The target is the 56B-like ribbon-helix-helix domain-containing protein from Nostocaceae.

Target sequence: MTVANNEITEFTVVKGTIPKSLKIQFKVFCVKKNLEMSEVLETLIKQWIQTGATIPQLSSHLVQDELEEIKGYIPKNLKYQFKVLCKQKQVTMRSVLYALITKLMEKDSFRE

Starting minibinder: NKKEEKQIKQIKRLIDILKEYLKEGGDLKIAKYVVEYILSEIEKNGIKDKELYEEAMKLKEEIEKAQ

Predicted structure:
């Protein structure tokens, strides 16, 4: 069946790999904001694309924490755009997601 | 009351996240932050769900004993 640019948004998985300590912070952030993890990931990717897909400057630090997988579901066409831009800029989707989540958590920094 | 029900649902999700984190051997400093946030939210919002409070206090005690 052919669907011509219409109406039903198909979702697909996007996966990241982040430190365990960052994953709990990210999950807690999502609950605090009453947002699903997938919604936040979608927003981060959209914003990255809209602001010029600049290569993130974060993160060659030694990670003392064990790395864990996260996943979310985003629109299929958004994942395609994200994948193409990552290829064009010679970065992986995993590295960009790690950097985007890290920057998000730095802004939300637990508020002491 | 629908607002309180949504707040309880959010806190239950935080408790589940904290339990999973502790089961995986998570950092007790982060776990303490999360449990104290949960208890602060229960108090701040006047949540009257006694089971929820007792579950959070049990987790706090577990974290403190593990330190």
């Amino acid at each position: 069946m052919t669907v011509a640019n219409n109406e039903i948004t198909e979702f697909t998985v996007v996966k990241g790999t982040i430190p365990k300590s960052l994953k709990i912070q990210f999950k807690v952030f999502c609950v605090k904001k009453n947002l699903e993890m997938s919604e936040v990931l979608e927003t981060l990717i959209k914003q990255w694309i809209q602001t010029g897909a600049t290569i993130p400057q974060l993160s060659s630090h030694l990670v003392q924490d064990e790395l864990e997988e996260i996943k979310g579901y985003i629109p299929k066409n958004l994942k395609y755009q994200f994948k193409v831009l990552c290829k064009q800029k010679q970065v992986t989707m995993r590295s960009v997601l790690y950097a985007l989540i890290t920057k998000l958590m730095e802004k939300d920094s637990f508020r002491e | 009351n629908k607002k309180e029900e949504k707040q309880i649902k959010q806190i239950k999700r935080l408790i589940d996240i904290l339990k999973e984190y502790l089961k995986e051997g998570g950092d007790l400093k982060i776990a303490k932050y999360v449990v104290e946030y949960i208890l602060s939210e229960i108090e701040k919002n006047g949540i009257k769900d006694k089971e929820l409070y007792e579950e959070a206090m049990k987790l706090k005690e577990e974290i403190e004993k593990a330190q």

Every structure and binding outcome here comes from computation, and none has been measured.

If Q10I and Y21R were adopted in the binder's first helix, would they be worth keeping?

Prediction: No, binding is expected to decline. An amide becomes a branched hydrocarbon, and an aromatic ring gives way to a positive charge. Neither this variant nor the starting design docks reliably, so contacts cannot explain the decline. The start remains the incumbent, the best design so far and the base for the next variant.

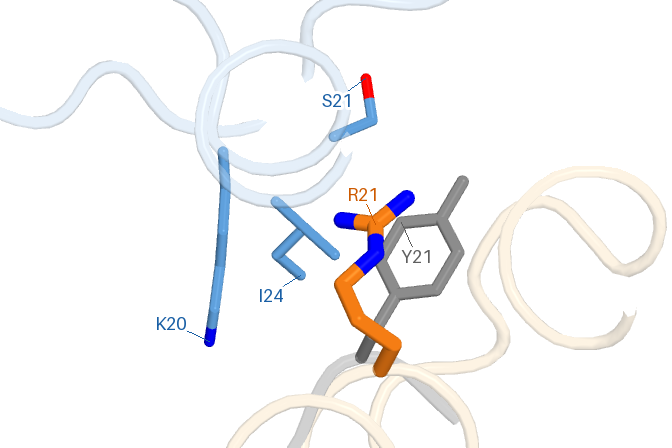
Y21R near target K20, S21 and I24, with the old binder laid onto the new pose (old side chain gray, new one orange, target residues blue). Each close-up shows one of several predicted models, with close polar atoms joined by dashes; some don't hold up in repeat predictions, and the text doesn't count them.

Is I17R in the first helix, paired with V34I in the second, favourable or unfavourable for binding?

Prediction: Unfavourable. Arginine puts a charge at a hydrophobic position, while isoleucine slightly enlarges a valine. With no trustworthy placement on the target, neither substitution can be singled out.

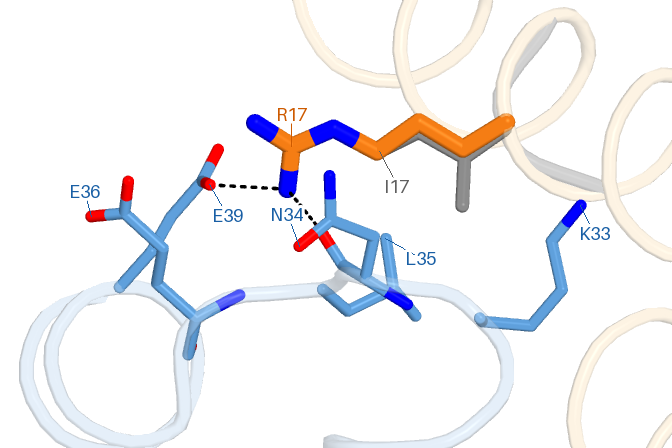
I17R near target K33, N34, L35, E36 and E39, with the old binder laid onto the new pose.

Quick check on R13Y with I17D, both in the first helix: gain, loss, or wash?

Prediction: Loss. The binder gives up a positive charge and trades a hydrophobic side chain for aspartate, which is generally poor within helices. That could matter, but the docking is too uncertain to say.

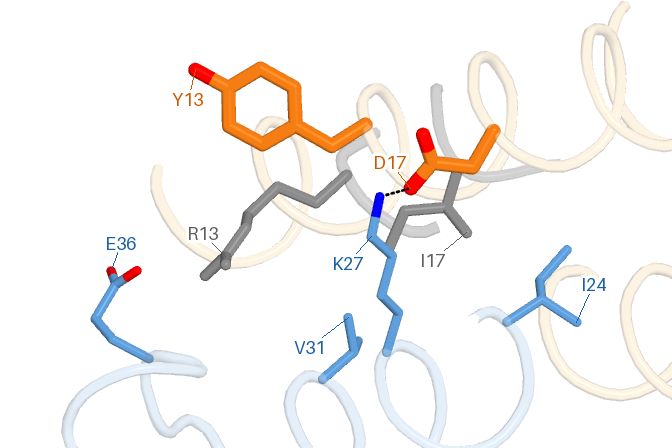
I17D and R13Y, drawn with target I24, K27, V31 and E36.

Is the effect of E20D on affinity enhancing, neutral, or detrimental?

Prediction: Neutral. This first-helix substitution keeps the negative charge and shortens the side chain by one carbon. The binder still has no well-defined position on the target, and the incumbent stays.

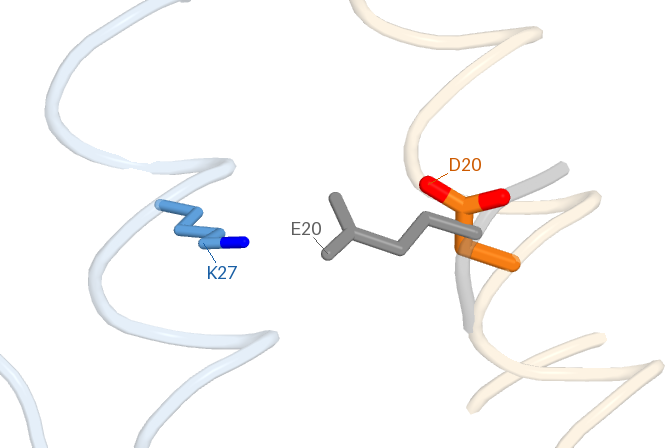
E20D beside target K27.

Would I regret ordering Q10Y with Y37E, binding-wise?

Prediction: Probably; modelled binding gets worse. The first helix gains an aromatic ring, while the second swaps one for an acid. There are no dependable contacts to interpret, and both substitutions are dropped.

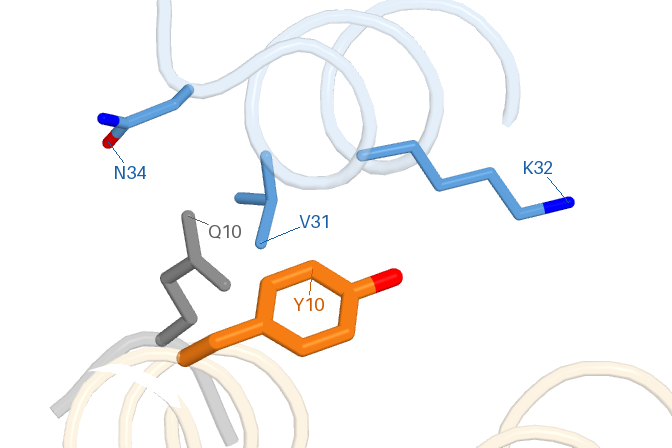
Q10Y, drawn with target V31, K32 and N34.

If I30M were adopted in the second helix, would it be worth keeping?

Prediction: Yes, computed binding improves. The binder, previously unsettled, now takes a clear position, with its M30 resting against target I24 and Q25 on a helix and F110 on a loop. Methionine is longer and more flexible than isoleucine, so it plausibly reaches across this largely hydrophobic patch more easily. This variant becomes the incumbent.

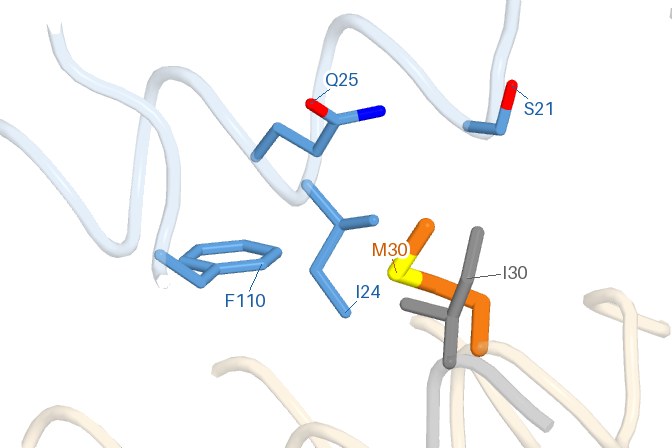
I30M among target S21, I24, Q25 and F110.

Is I17G with Y33F favourable or unfavourable for binding?

Prediction: Strongly unfavourable. In the incumbent, binder I17 lies against target I24 and K27, while binder Y33, in the second helix, touches target F110 and hydrogen-bonds to its backbone. The variant no longer docks convincingly. Glycine removes a packing side chain and tends to loosen helices, and phenylalanine lacks tyrosine's hydroxyl. Either or both could be responsible.

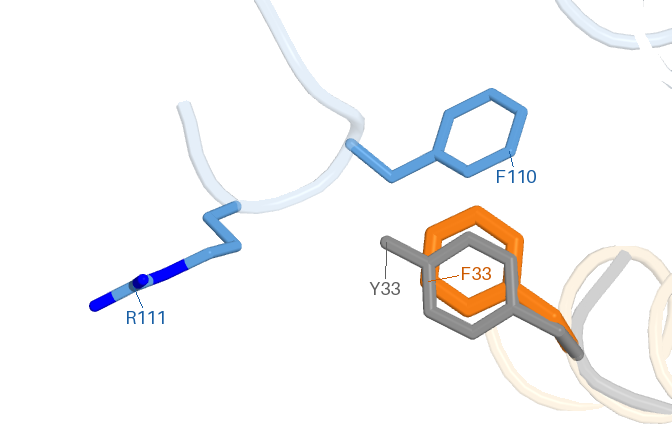
Y33F near target F110 and R111, with the variant laid onto the earlier design's pose.

Y33K with Y37F, both in the second helix: gain, loss, or wash?

Prediction: Gain. Binder K33 still leans on target F110, though the tyrosine's hydrogen bond is gone. Binder Y37 touched only target V28, whereas F37 also meets K32 and F110. The less polar ring may sit better among these side chains, but the pair shares the credit. Both substitutions join I30M in the incumbent.

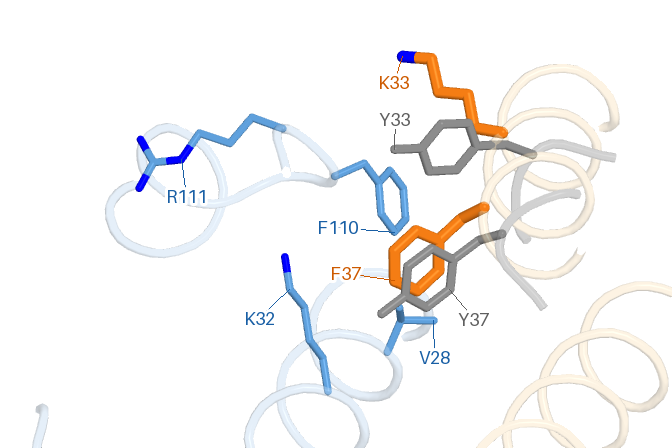
Y37F and Y33K, drawn with target V28, K32, F110 and R111.

How does L14Y with F37L affect affinity: is it enhancing, neutral, or detrimental?

Prediction: Detrimental. In the binder's first helix, Y14 keeps leucine's contacts with target V28 and V31 and adds K32. In the second, L37 holds on to target F110 but loses V28 and K32. Elsewhere, binder E20 gains a salt bridge to target K27, and binder Y21 leaves target S21. Losing the ring at 37 may outweigh the additions, or tyrosine may be awkward at 14.

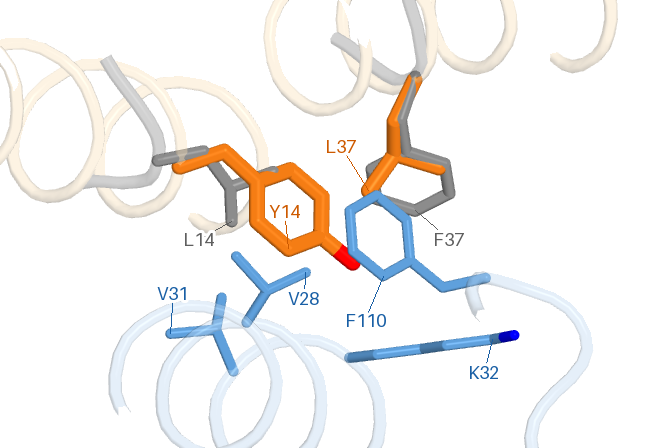
L14Y and F37L among target V28, V31, K32 and F110.

Is E24Q something I'd regret ordering?

Prediction: Not really; expected binding is about the same. Late in the first helix, binder E24 hydrogen-bonds through its backbone to target K20, and glutamine preserves that bond. It removes a close approach of like charges with target E68 but also gives up packing against K20. These effects may cancel, and the incumbent keeps E24.

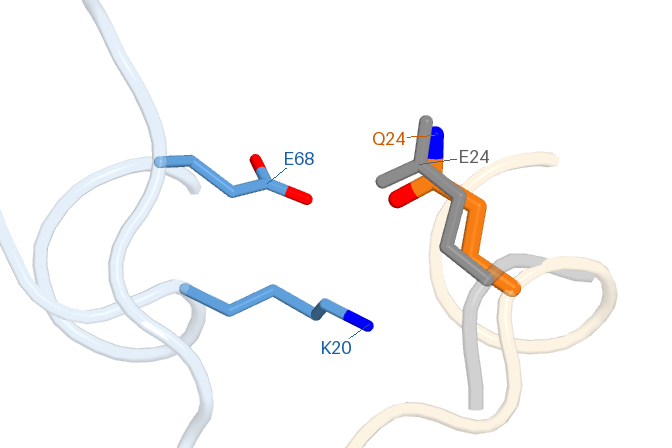
E24Q, drawn with target K20 and E68.

If Q10M and I17L were adopted in the first helix, would they be worth keeping?

Prediction: Yes, modelled binding improves greatly. Binder Q10 touched target V31 and hydrogen-bonded to its backbone; M10 gives up the bond and lies against both V31 and K32. Binder L17 keeps isoleucine's contact with target K27 but exchanges I24 for V28. On the second helix, binder E41 now packs against target K32 and forms a salt bridge with it, although binder K44 brings a like charge nearby.

Methionine and leucine both favour helices and seem well matched to this stretch of valines and long lysine stems. Their separate contributions are unknown, and both enter the incumbent.

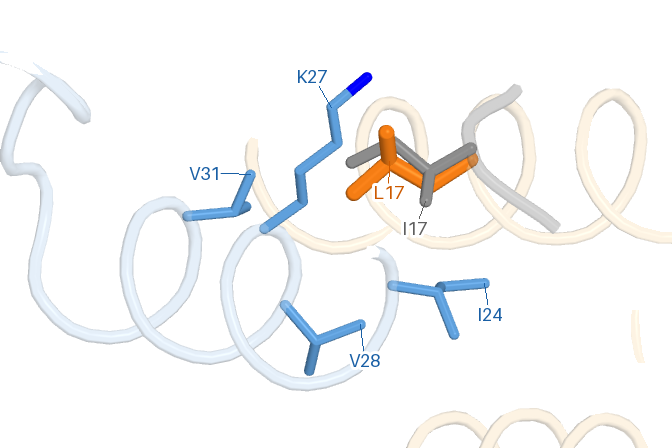
I17L among target I24, K27, V28 and V31.

Is R13V favourable or unfavourable for binding?

Prediction: Very unfavourable. Binder R13 rests on target V31, and with valine there the whole binding arrangement becomes uncertain. Arginine's long stem can serve as a packing surface. A short side chain that branches next to the backbone may fit poorly or weaken the helix, despite being hydrophobic.

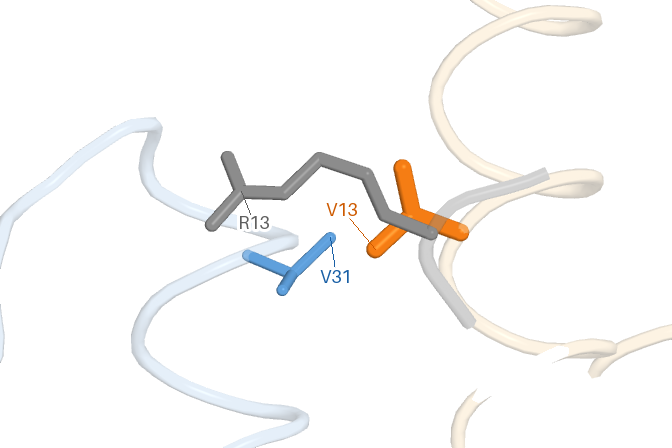
R13V beside target V31.

Quick check on L18P in the first helix: gain, loss, or wash?

Prediction: A large loss. Binder L18 only grazes target I24, and proline makes no lasting contact, yet the whole binder shifts. Its M10, R13 and L17 come away from target K32, V31 and K27, respectively. Binder K6 picks up a hydrogen bond to the target's N34 backbone, packing with L35 and a salt bridge to E39, but these do not compensate. Proline probably distorts the helix that lines up the interface residues.

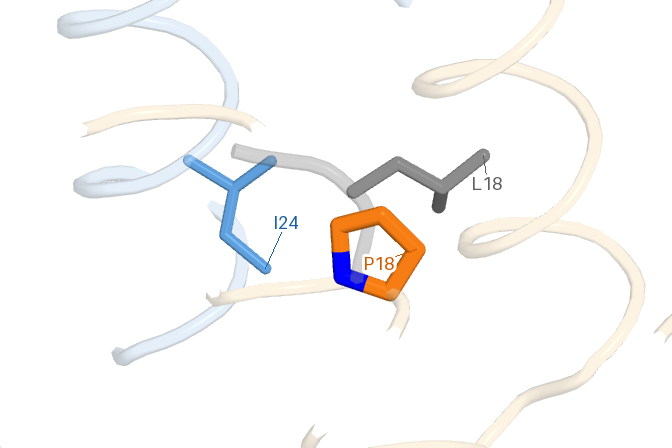
L18P beside target I24.

Is K6T, early in the first helix, enhancing, neutral, or detrimental for affinity?

Prediction: Neutral. Binder K6 just brushes the target's loop residue N34, and threonine finds no consistent partner. Binder K44 also stops crowding the like charge of target K32, without evident benefit. Position 6 looks peripheral, and the incumbent is unchanged.

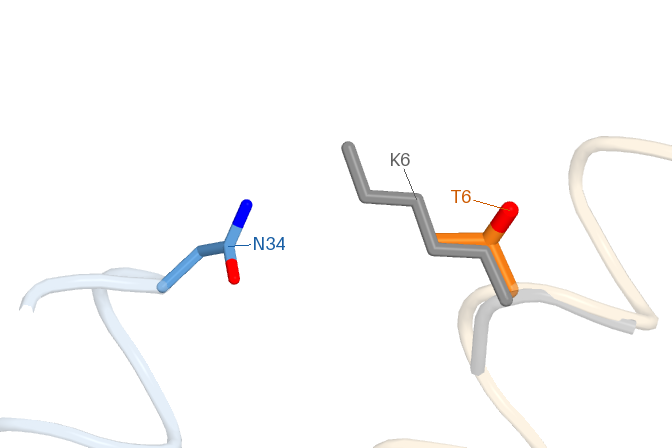
K6T beside target N34.

Would I regret ordering Y21E with E41D?

Prediction: Probably; computed binding gets much worse. Binder Y21 spreads over target K20, S21 and I24, whereas glutamate reaches only I24. Binder D41 loses the packing and salt bridge that E41 made with target K32, presumably because it is too short.

Binder E24 also loses its backbone bond to target K20 and moves away from E68, while binder M30 parts from target S21. Both helices suffer, so the blame cannot be pinned on either substitution.

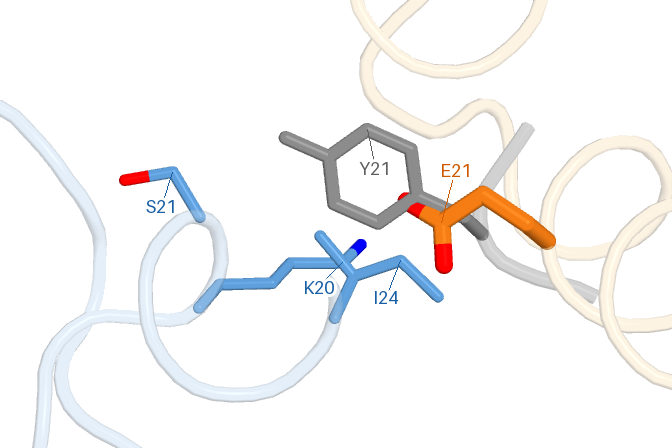
Y21E, drawn with target K20, S21 and I24.

If Y21L were adopted on its own, would it be worth keeping?

Prediction: No, binding is expected to fall sharply. With leucine replacing the tyrosine that covers target K20, S21 and I24, the binder has no reliable placement. This isolates position 21 and suggests that hydrophobicity alone is insufficient: tyrosine's broad ring, and perhaps its hydroxyl, seems to matter.

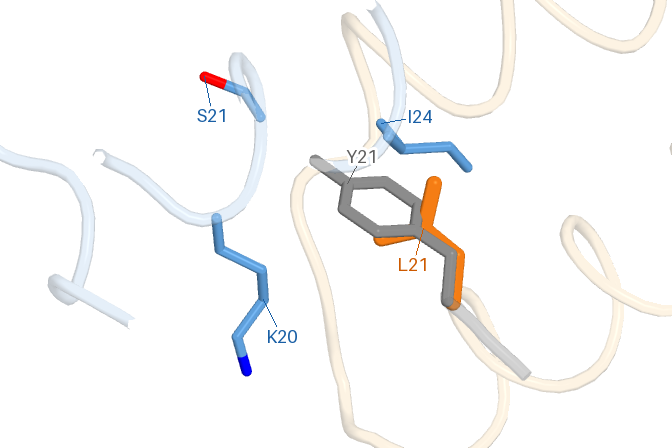
Y21L near target K20, S21 and I24, with the variant laid onto the earlier design's pose.

Is L17W favourable or unfavourable for binding?

Prediction: Highly unfavourable. Binder L17 nestles against target K27 and V28, but the tryptophan variant fails to settle into a credible complex. The large ring probably does not fit. Arginine, aspartate and glycine at this position also appeared in losing variants, though always alongside another substitution, which is consistent with a preference for a medium-sized hydrophobic residue.

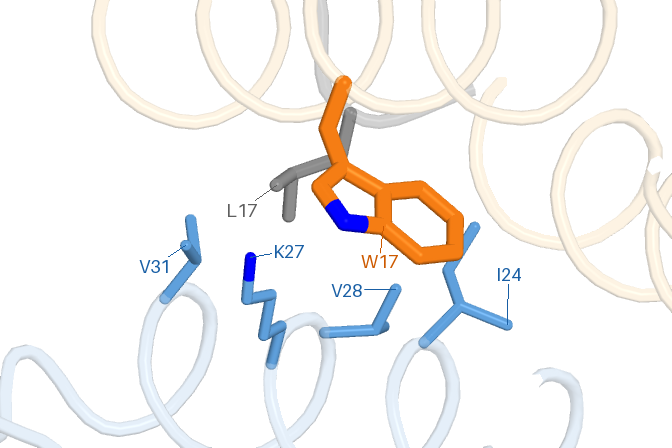
L17W near target I24, K27, V28 and V31, with the variant laid onto the earlier design's pose.

What about R13S: gain, loss, or wash?

Prediction: Wash. Arginine's contact with target V31 gives way to a hydrogen bond from serine to target K27, and the binder repositions. Its M10 trades target K32 for C30, its L17 trades target V28 for K20 and K23, and its L14 leaves target V31.

Since serine is tolerated, shortness alone cannot explain the valine result. A small polar residue may permit an alternative fit that valine cannot support. The incumbent retains R13.

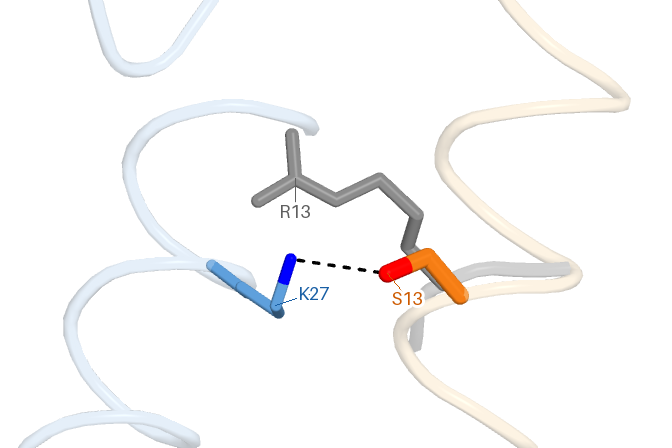
R13S beside target K27, with the old binder laid onto the new pose.

Is the effect of K33M on affinity enhancing, neutral, or detrimental?

Prediction: Severely detrimental. Binder K33 lies against target F110, while methionine, despite its similar length, keeps no stable contact. The losses spread: binder M10, Y21 and V34 separate from target K32, S21 and I24, respectively. Lysine's charged tip may help position it by the aromatic ring, though the contacts do not establish why the effect is so large.

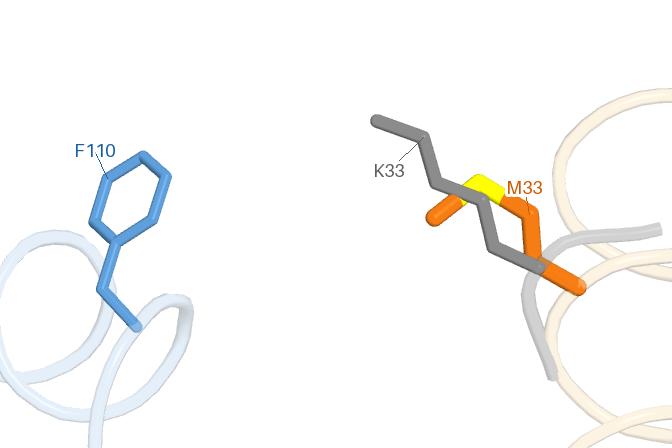
K33M beside target F110.

The best design overall is the incumbent carrying Q10M, I17L, I30M, Y33K and Y37F. It is predicted to bind far better than the start, with a confidently modelled interface.

Final sequence: NKKEEKQIKMIKRLIDLLKEYLKEGGDLKMAKKVVEFILSEIEKNGIKDKELYEEAMKLKEEIEKAQ

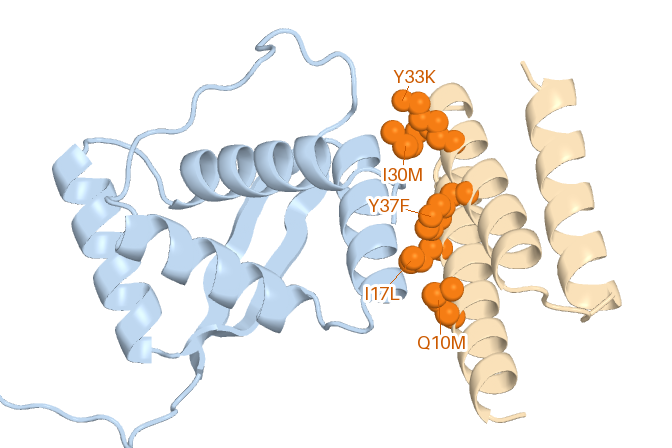
The whole final complex, with the target pale blue, the binder pale orange and side chains that differ from the start as orange spheres.

For this target, the predictions favour two intact helices covering its I24, V28 and V31, the neighbouring lysine stems and loop residue F110. On the binder's first helix, that means flexible or medium-sized hydrophobic side chains at M10, L14 and L17, and a tyrosine at 21 spanning target K20, S21 and I24. Binder position 13 accepts arginine, or serine with a shifted fit.

On the second helix, the predictions favour methionine at 30 reaching between the target's helix and F110, lysine at 33 against that same ring, and hydrophobic packing from binder V34 and F37. A glutamate at 41 has the length to pair with target K32. Binder positions 6 and 24 tolerate the polar replacements tried.

The clearest things to avoid are valine at 13, tryptophan at 17, proline at 18, leucine at 21 and methionine at 33, each of which sharply lowers predicted binding on its own. Charge or glycine at 17, charge at 21, loss of the ring at 37 and a shorter acid at 41 also look risky, although that evidence comes only from paired substitutions.